# Nanobody design review: Large polyvalent protein-associated domain-containing protein

The target was a Large polyvalent protein-associated domain-containing protein from Bacteria candidate phyla, possibly a single domain of it.

Target sequence: MTYAKYDELLKKKRTWYKAAQKSFCPILKEDIFFTSKGFRHLLYDGLGHARSRKERMYKVGLLPLVIPVIKSATKIDEYKPPAYSEKLKKMVEFWTLQSVVGKQNTTVTVVLRKIGTGNIHFYSVWKKQDRQKTKKPRD

Starting nanobody, numbered sequentially along the chain: QVQLVESGGALVQPGGSLRLSCAASGFTSSLGNVRWYRQAPGKEREWVAGMFSRSDYTSYEDSVKGRFTISRDDARNTVYLQMNSLKPEDTAVYYCNVYQSSEYWGQGTQVTVSS

Folding the sequences together gives this model.
């Protein structure tokens, strides 16, 4: 993929993301917001390092599956209770949702985050099979 | 108007039990995401337990696992915290917290564990 085609696709996905704004999550009974920080996390890791073009395209390519997961998840896969973030200077809380979505029945994981008294927003996405299988296991 | 009122805080001996209640009013539907927090003298407020709406998922801070149980009664719009095997370090003001489109707090109820 050329740099020009990469930039064009990324621009289209950013426009799609801004238009989505929010989606209702039945399992939490709350709206989930699509904020600029959520989109930035598709492009940069938690330490602020730019992700590779390949990884960016992978994560951005999963965006169409995020809302289906939010709408269809029937359980919380993981919960991280409020903990102080030195980086954000606020308490941060996470939920991990997982669902089988799309025509190919893909298991997709979506992470949601709440910062301080703010709304719950989209934070991260990946396919379960791509998480890893080398070492390990799950509990 | 939305209101949360905690009750049930008391002075209790170590090893004792206590049940806290949080009565919610003014909500238009069953309670969503409910939590208990506590704040000991001279310390930051800390999360103790959480219960999430449709999943019946519960979670506890490590030091209270196996001793505390969060529950709710949707018909009465009330949240409970059953506290067993109480220790002096459980002494704190306990706060009910509900997240349902906004975050709501009660005024707190004092629990004192002392011989």
């Amino acid at each position: 993929m050329t740099y020009a085609k990469y930039d064009e696709l990324l621009k289209k996905k950013r426009t799609w993301y801004k238009a989505a704004q929010k989606s209702f999550c039945p399992i939490l009974k709350e709206d989930i917001f699509f904020t600029s920080k959520g989109f930035r996390h598709l492009l940069y890791d938690g330490l602020g390092h730019a992700r590779s073009r390949k990884e960016r395209m992978y994560k951005v390519g999963l965006l169409p599956l995020v809302i289906p997961v939010i709408k269809s998840a029937t359980k919380i896969d993981e919960y991280k209770p409020p903990a102080y973030s030195e980086k954000l200077k606020k308490m941060v809380e996470f939920w991990t949702l997982q669902s089988v979505v799309g025509k190919q029945n893909t298991t997709v994981t979506v992470v949601l985050r709440k910062i301080g008294t703010g709304n719950i927003h989209f934070y991260s996405v990946w396919k379960k099979q791509d998480r890893q299988k080398t070492k390990k296991p799950r509990d | 108007q939305v209101q949360l009122v905690e009750s049930g805080g008391a002075l209790v001996q170590p090893g004792g039990s206590l049940r806290l209640s949080c009565a919610a009013s003014g909500f238009t539907s069953s309670l969503g995401n409910v939590r208990w927090y506590r704040q000991a003298p001279g310390k930051e407020r800390e999360w103790v337990a959480g219960m999430f709406s449709r999943s019946d998922y519960t979670s506890y801070e490590d030091s209270v696992k196996g001793r505390f149980t969060i529950s709710r009664d949707d018909a009465r719009n009330t949240v409970y915290l059953q506290m067993n095997s109480l220790k002096p370090e459980d002494t704190a003001v306990y706060y009910c917290n509900v997240y349902q489109s906004s975050e709501y707090w009660g005024q707190g109820t004092q629990v004192t564990v002392s011989s």

All structures, and every judgment of whether an edit strengthened, weakened or maintained binding, came from computation rather than measurement.

## CDR1 and CDR2

Round 1 combined N33D and S59D, and scored far below the starting sequence. The binder's Asn33 had hydrogen-bonded to the backbone of target Leu28, while its Ser59 only grazed target Tyr79. The variant could not be placed reliably on the target. An acid close to target Glu30 may have been unfavorable, but the two edits could not be separated.

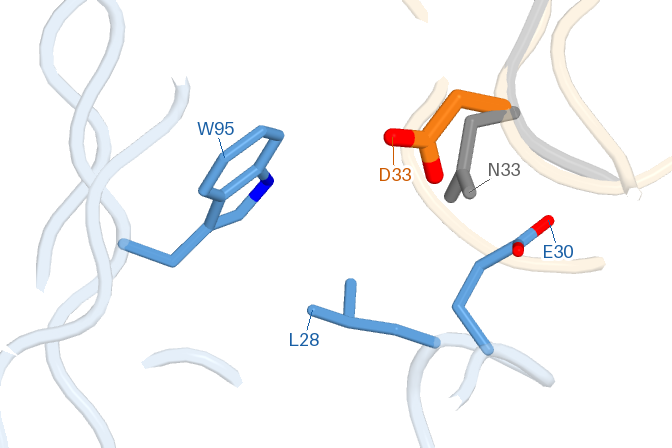
N33D laid onto the earlier design's pose near target Leu28, Glu30 and Trp95, with the old side chain gray, the new one orange and target residues blue. Throughout, dashed lines are the polar contacts of just the one model drawn; some don't hold up in repeat predictions, and the text doesn't count them.

Round 2 made Y57F, and predicted affinity was higher. Both the old and the new ring lay against target Ile76 and Tyr79, so the contacts did not explain the gain. Possibly the hydroxyl had no good partner in this pose. The variant became the parent sequence.

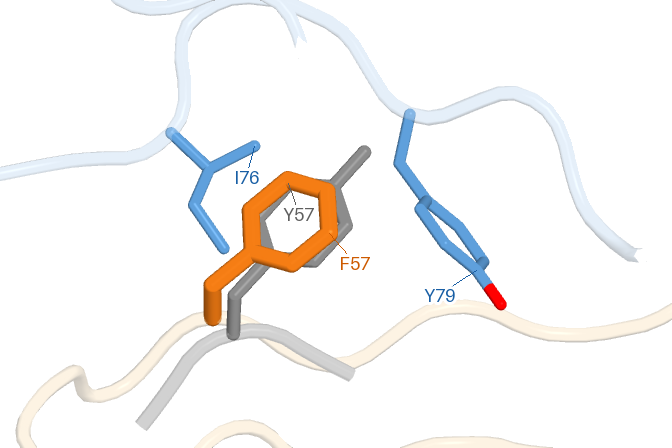
Y57F beside target Ile76 and Tyr79.

In round 3, S30N with R54H scored below the parent sequence. The binder's Ser30 had made backbone and side-chain hydrogen bonds to target Lys29, which Asn30 merely brushed. His54 rested against that lysine as Arg54 had. The lost hydrogen bonds were the likelier cause, though neither edit was tested alone.

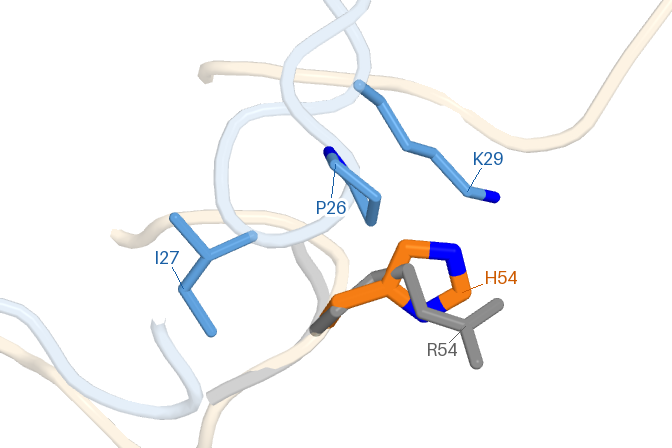
R54H near target Pro26, Ile27 and Lys29.

## Around target Glu93 and Lys114

Round 4 paired S59I with Y99M, and the design was less likely to bind, by the model. Ile59 leaned on target Tyr79 just as the serine had. In CDR3, Tyr99 had spanned target Glu30, Lys114 and Ile120, whereas Met99 kept Lys114, gained Trp95 and left the others. A slim chain may have covered this surface less well than a flat ring, although S59I could have contributed.

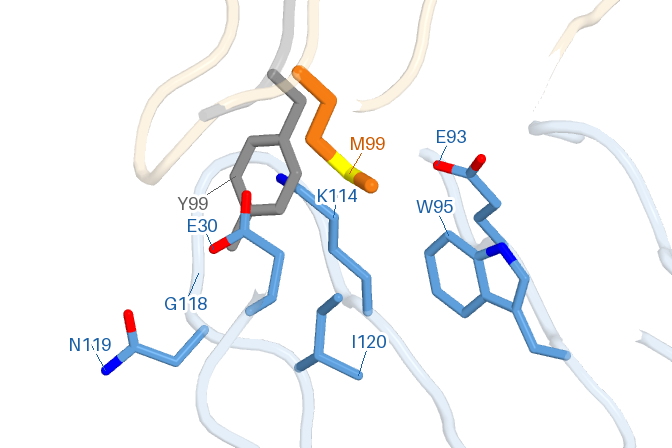
Y99M among target Glu30, Trp95, Lys114 and Ile120.

Round 5 introduced R35K in CDR1 and scored above the parent sequence. The binder's arginine and its replacement both formed a salt bridge with target Glu93. The slimmer lysine may have fitted more easily, but the contacts showed no difference. K35 was carried forward alongside Phe57.

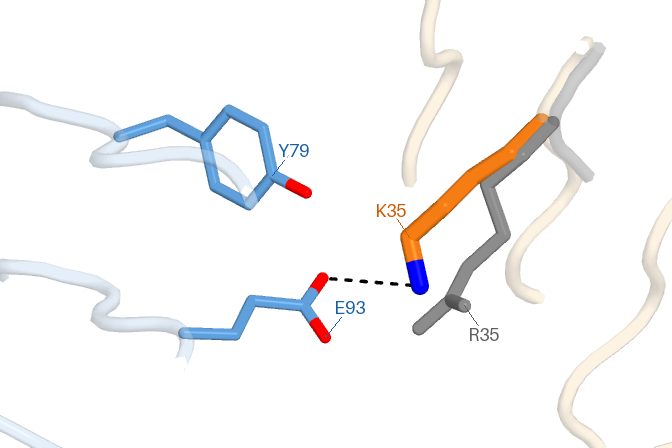
R35K near target Tyr79 and Glu93.

With E103S in round 6, predicted affinity was lower. The binder's Glu103 had formed a salt bridge with target Lys114, and the short, neutral serine made no lasting contact with the target. This suggested that an acid was useful at this CDR3 position.

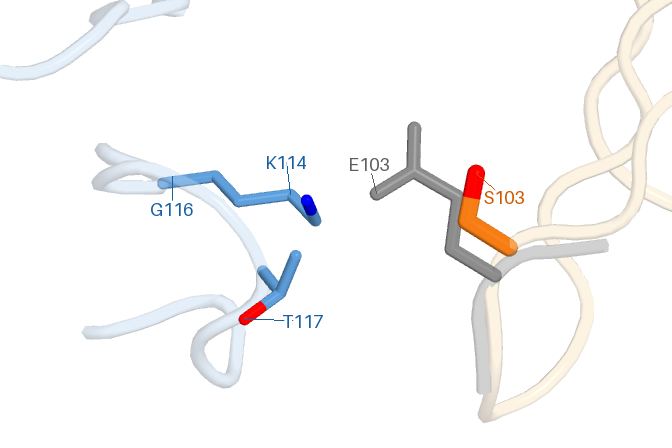
E103S near target Lys114, Gly116 and Thr117.

Round 7 brought together F52S and Y99W, which scored far below the parent sequence. The binder's Phe52 had nestled against target Ile76, Tyr79 and Trp95, and Tyr99 against Glu30, Lys114 and Ile120. No dependable binding mode emerged. Stripping a ring from the hydrophobic patch or enlarging the ring at position 99 could each have been responsible.

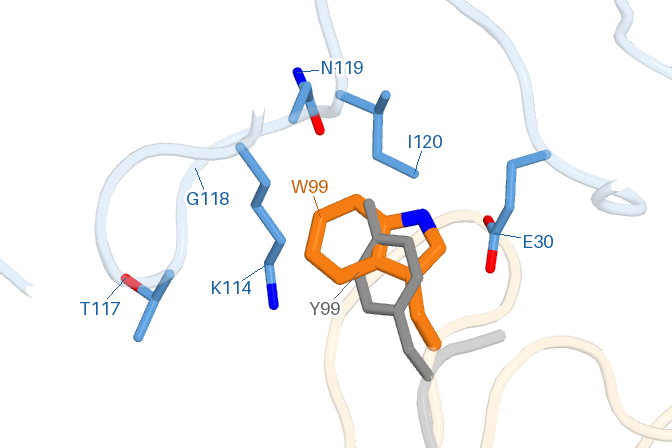
Y99W near target Glu30, Lys114 and Ile120.

Round 8 tried S30G and Y99V, and the model found the design much less likely to bind. Its placement on the target was uncertain. Glycine removed the hydroxyl that had bonded to target Lys29, and valine probably lacked the reach of the binder's Tyr99. Every replacement of that tyrosine had lost ground, but always alongside another edit.

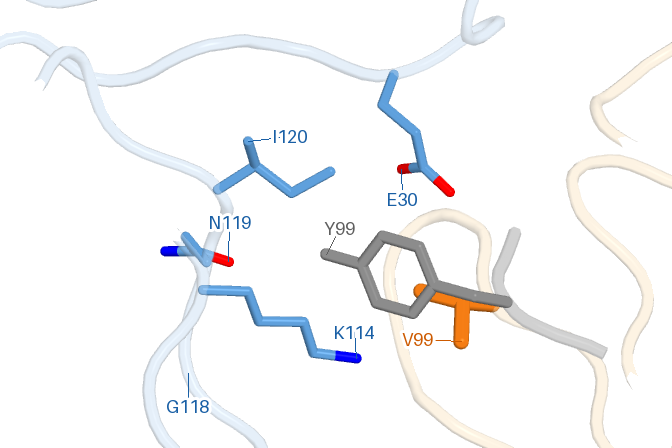
Y99V near target Glu30, Lys114 and Ile120.

## The face around target Leu28 and Lys29

In round 9, S30D scored about level with the parent sequence, which was retained. The binder's Asp30 kept the backbone hydrogen bond to target Lys29, lost the side-chain one and formed no salt bridge. The backbone bond therefore seemed the more important.

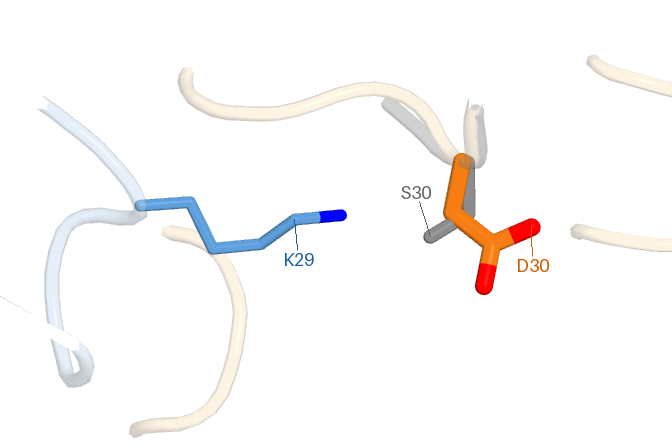
S30D beside target Lys29.

Round 10 made N33Y, and predicted affinity was far lower. Where the binder's Asn33 had bonded to the backbone of target Leu28, tyrosine left the complex without a trustworthy pose. The space near target Leu28 and Trp95 was probably too tight for a large, rigid ring.

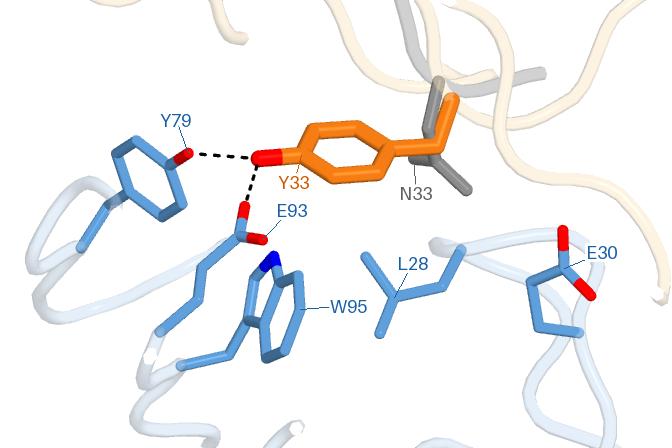
N33Y among target Leu28, Glu30, Tyr79, Glu93 and Trp95.

N33Q, in round 11, left predicted affinity essentially unchanged and was not kept. Gln33 gave up the hydrogen bond and only skimmed target Leu28, Glu30, Glu93, Trp95 and Ile120. The binder's Tyr99 also lost target Ile120, and its Glu103 lost the bridge to Lys114. The contacts did not explain why these losses cost so little, but the hydrogen bond appeared dispensable, and the salt bridge less than essential.

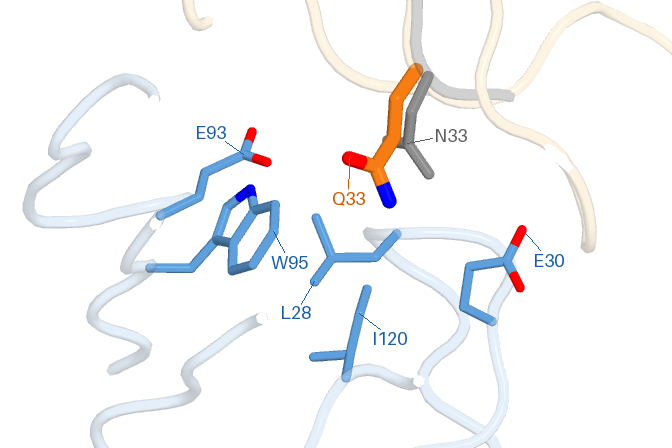
N33Q among target Leu28, Glu30, Glu93, Trp95 and Ile120.

Round 12 placed S53Y in CDR2, and the design was about as likely to bind as the parent sequence, by the model. Ser53 had only glanced off target Ile27, while Tyr53 settled against Leu28 and Lys29. The extra contact brought no evident benefit, so serine stayed.

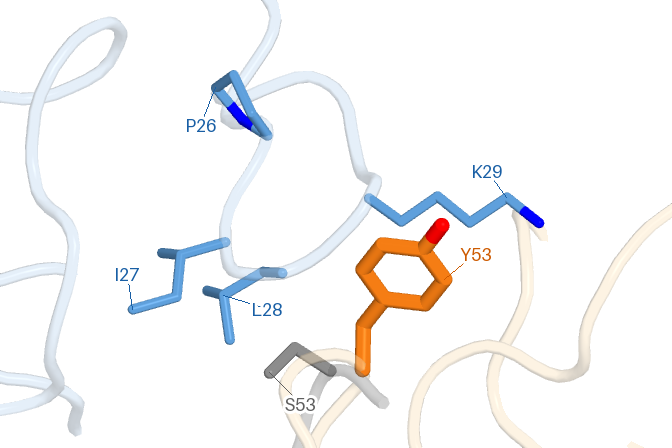
S53Y near target Ile27, Leu28 and Lys29.

Round 13 combined N33M and E103D, and scored above the parent sequence. The binder's Met33 traded the hydrogen bond for nonpolar contact with target Leu28, Trp95 and Ile120, while Asp103 preserved the salt bridge to Lys114. A flexible, hydrophobic chain plausibly suited that recess, but the shorter acid may also have helped, and neither edit was isolated. Both entered the parent sequence.

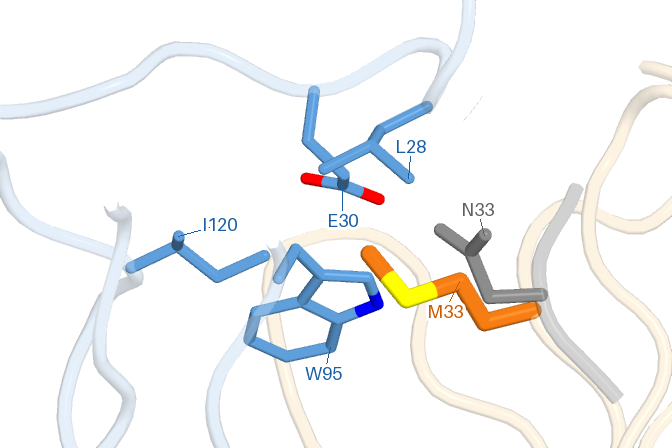
N33M among target Leu28, Glu30, Trp95 and Ile120.

Round 14 tested S30T, with no appreciable change in predicted affinity. Threonine retained a hydroxyl and reproduced the serine's backbone and side-chain hydrogen bonds to target Lys29. Its methyl group apparently added nothing, and Ser30 remained.

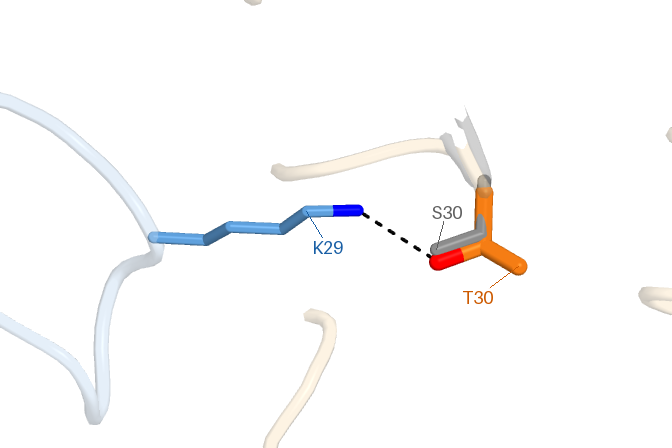
S30T beside target Lys29.

In round 15, L31I scored on a par with the parent sequence and was not adopted. Either side chain in this CDR1 position made only marginal contact with target Lys29, so the change in branching probably mattered little to the interface.

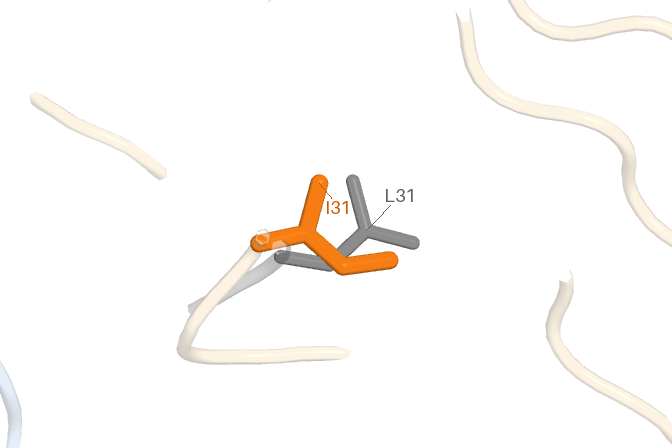
L31I, with no target residue close enough to be drawn.

Round 16 joined M33K with Q100H, and predicted affinity was much lower. The binder's Lys33 bonded to the backbone of target Leu28, formed a salt bridge with Glu30 and lay against Ile120, but gave up methionine's packing on Leu28 and Trp95. His100, like the glutamine before it, hardly reached target Glu30. The binder's Ser30 also lost its backbone bond to target Lys29. The new polar contacts may not have repaid the cost of putting a charge in a largely nonpolar recess, though Q100H could not be ruled out.

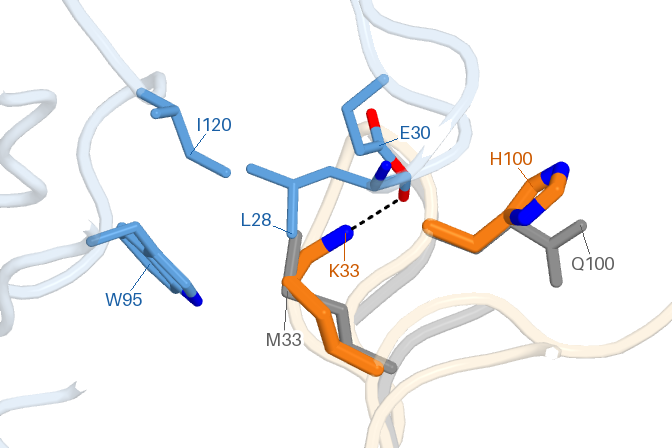
M33K and Q100H near target Leu28, Glu30, Trp95 and Ile120.

## The patch at target Ile76 and Tyr79

Round 17 applied F57Y and scored about the same as the parent sequence, so Phe57 stayed. The binder's tyrosine kept the contacts with target Ile76 and Tyr79, added Glu78 and hydrogen-bonded to the backbone of Tyr79. That bond, absent in the starting design, might explain why the advantage of phenylalanine in round 2 did not recur.

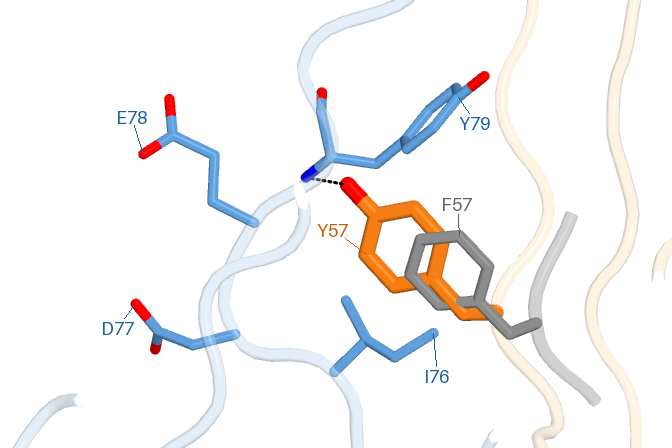
F57Y near target Ile76, Glu78 and Tyr79.

## What the predictions favored

The best design was the one from round 13, carrying N33M, R35K, Y57F and E103D. It scored far above the starting sequence, and its interface was predicted with confidence.

Final sequence: QVQLVESGGALVQPGGSLRLSCAASGFTSSLGMVKWYRQAPGKEREWVAGMFSRSDFTSYEDSVKGRFTISRDDARNTVYLQMNSLKPEDTAVYYCNVYQSSDYWGQGTQVTVSS

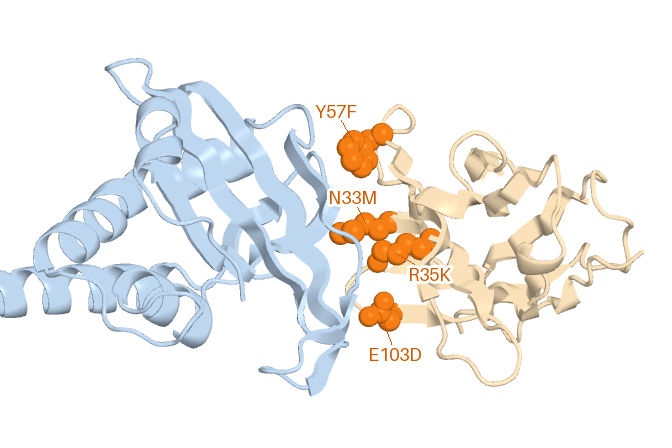
The whole final complex, with the target pale blue, the binder pale orange and the side chains that differ from the start as orange spheres.

The predictions favored aromatic cover over the target's hydrophobic surface. The binder's Phe52 and Phe57 lay on target Ile76 and Tyr79, with Phe52 also reaching Trp95, and tyrosine served about equally at 57 in the final background. Framework Trp47, never edited, covered target Tyr79, Pro81 and Pro82. The binder's Tyr99 spanned target Glu30, Lys114 and Ile120. At binder position 33, a flexible, uncharged side chain was preferred, with methionine in the best design.

Around this packing, the model favored lysine at binder position 35 opposite target Glu93, and an acid at 103 opposite Lys114. Serine or threonine at binder position 30 maintained the hydrogen bonds to target Lys29, while the unedited Ser101 made a backbone bond to Glu30. The edits tried at binder positions 31 and 53 made little difference.

The clearest things to avoid, by the model, were a bulky ring at binder position 33 and removal of the acid at 103. A charge at 33 and replacement of Phe52 or Tyr99 also appeared only in designs with lower predicted affinity, though that evidence came from paired edits.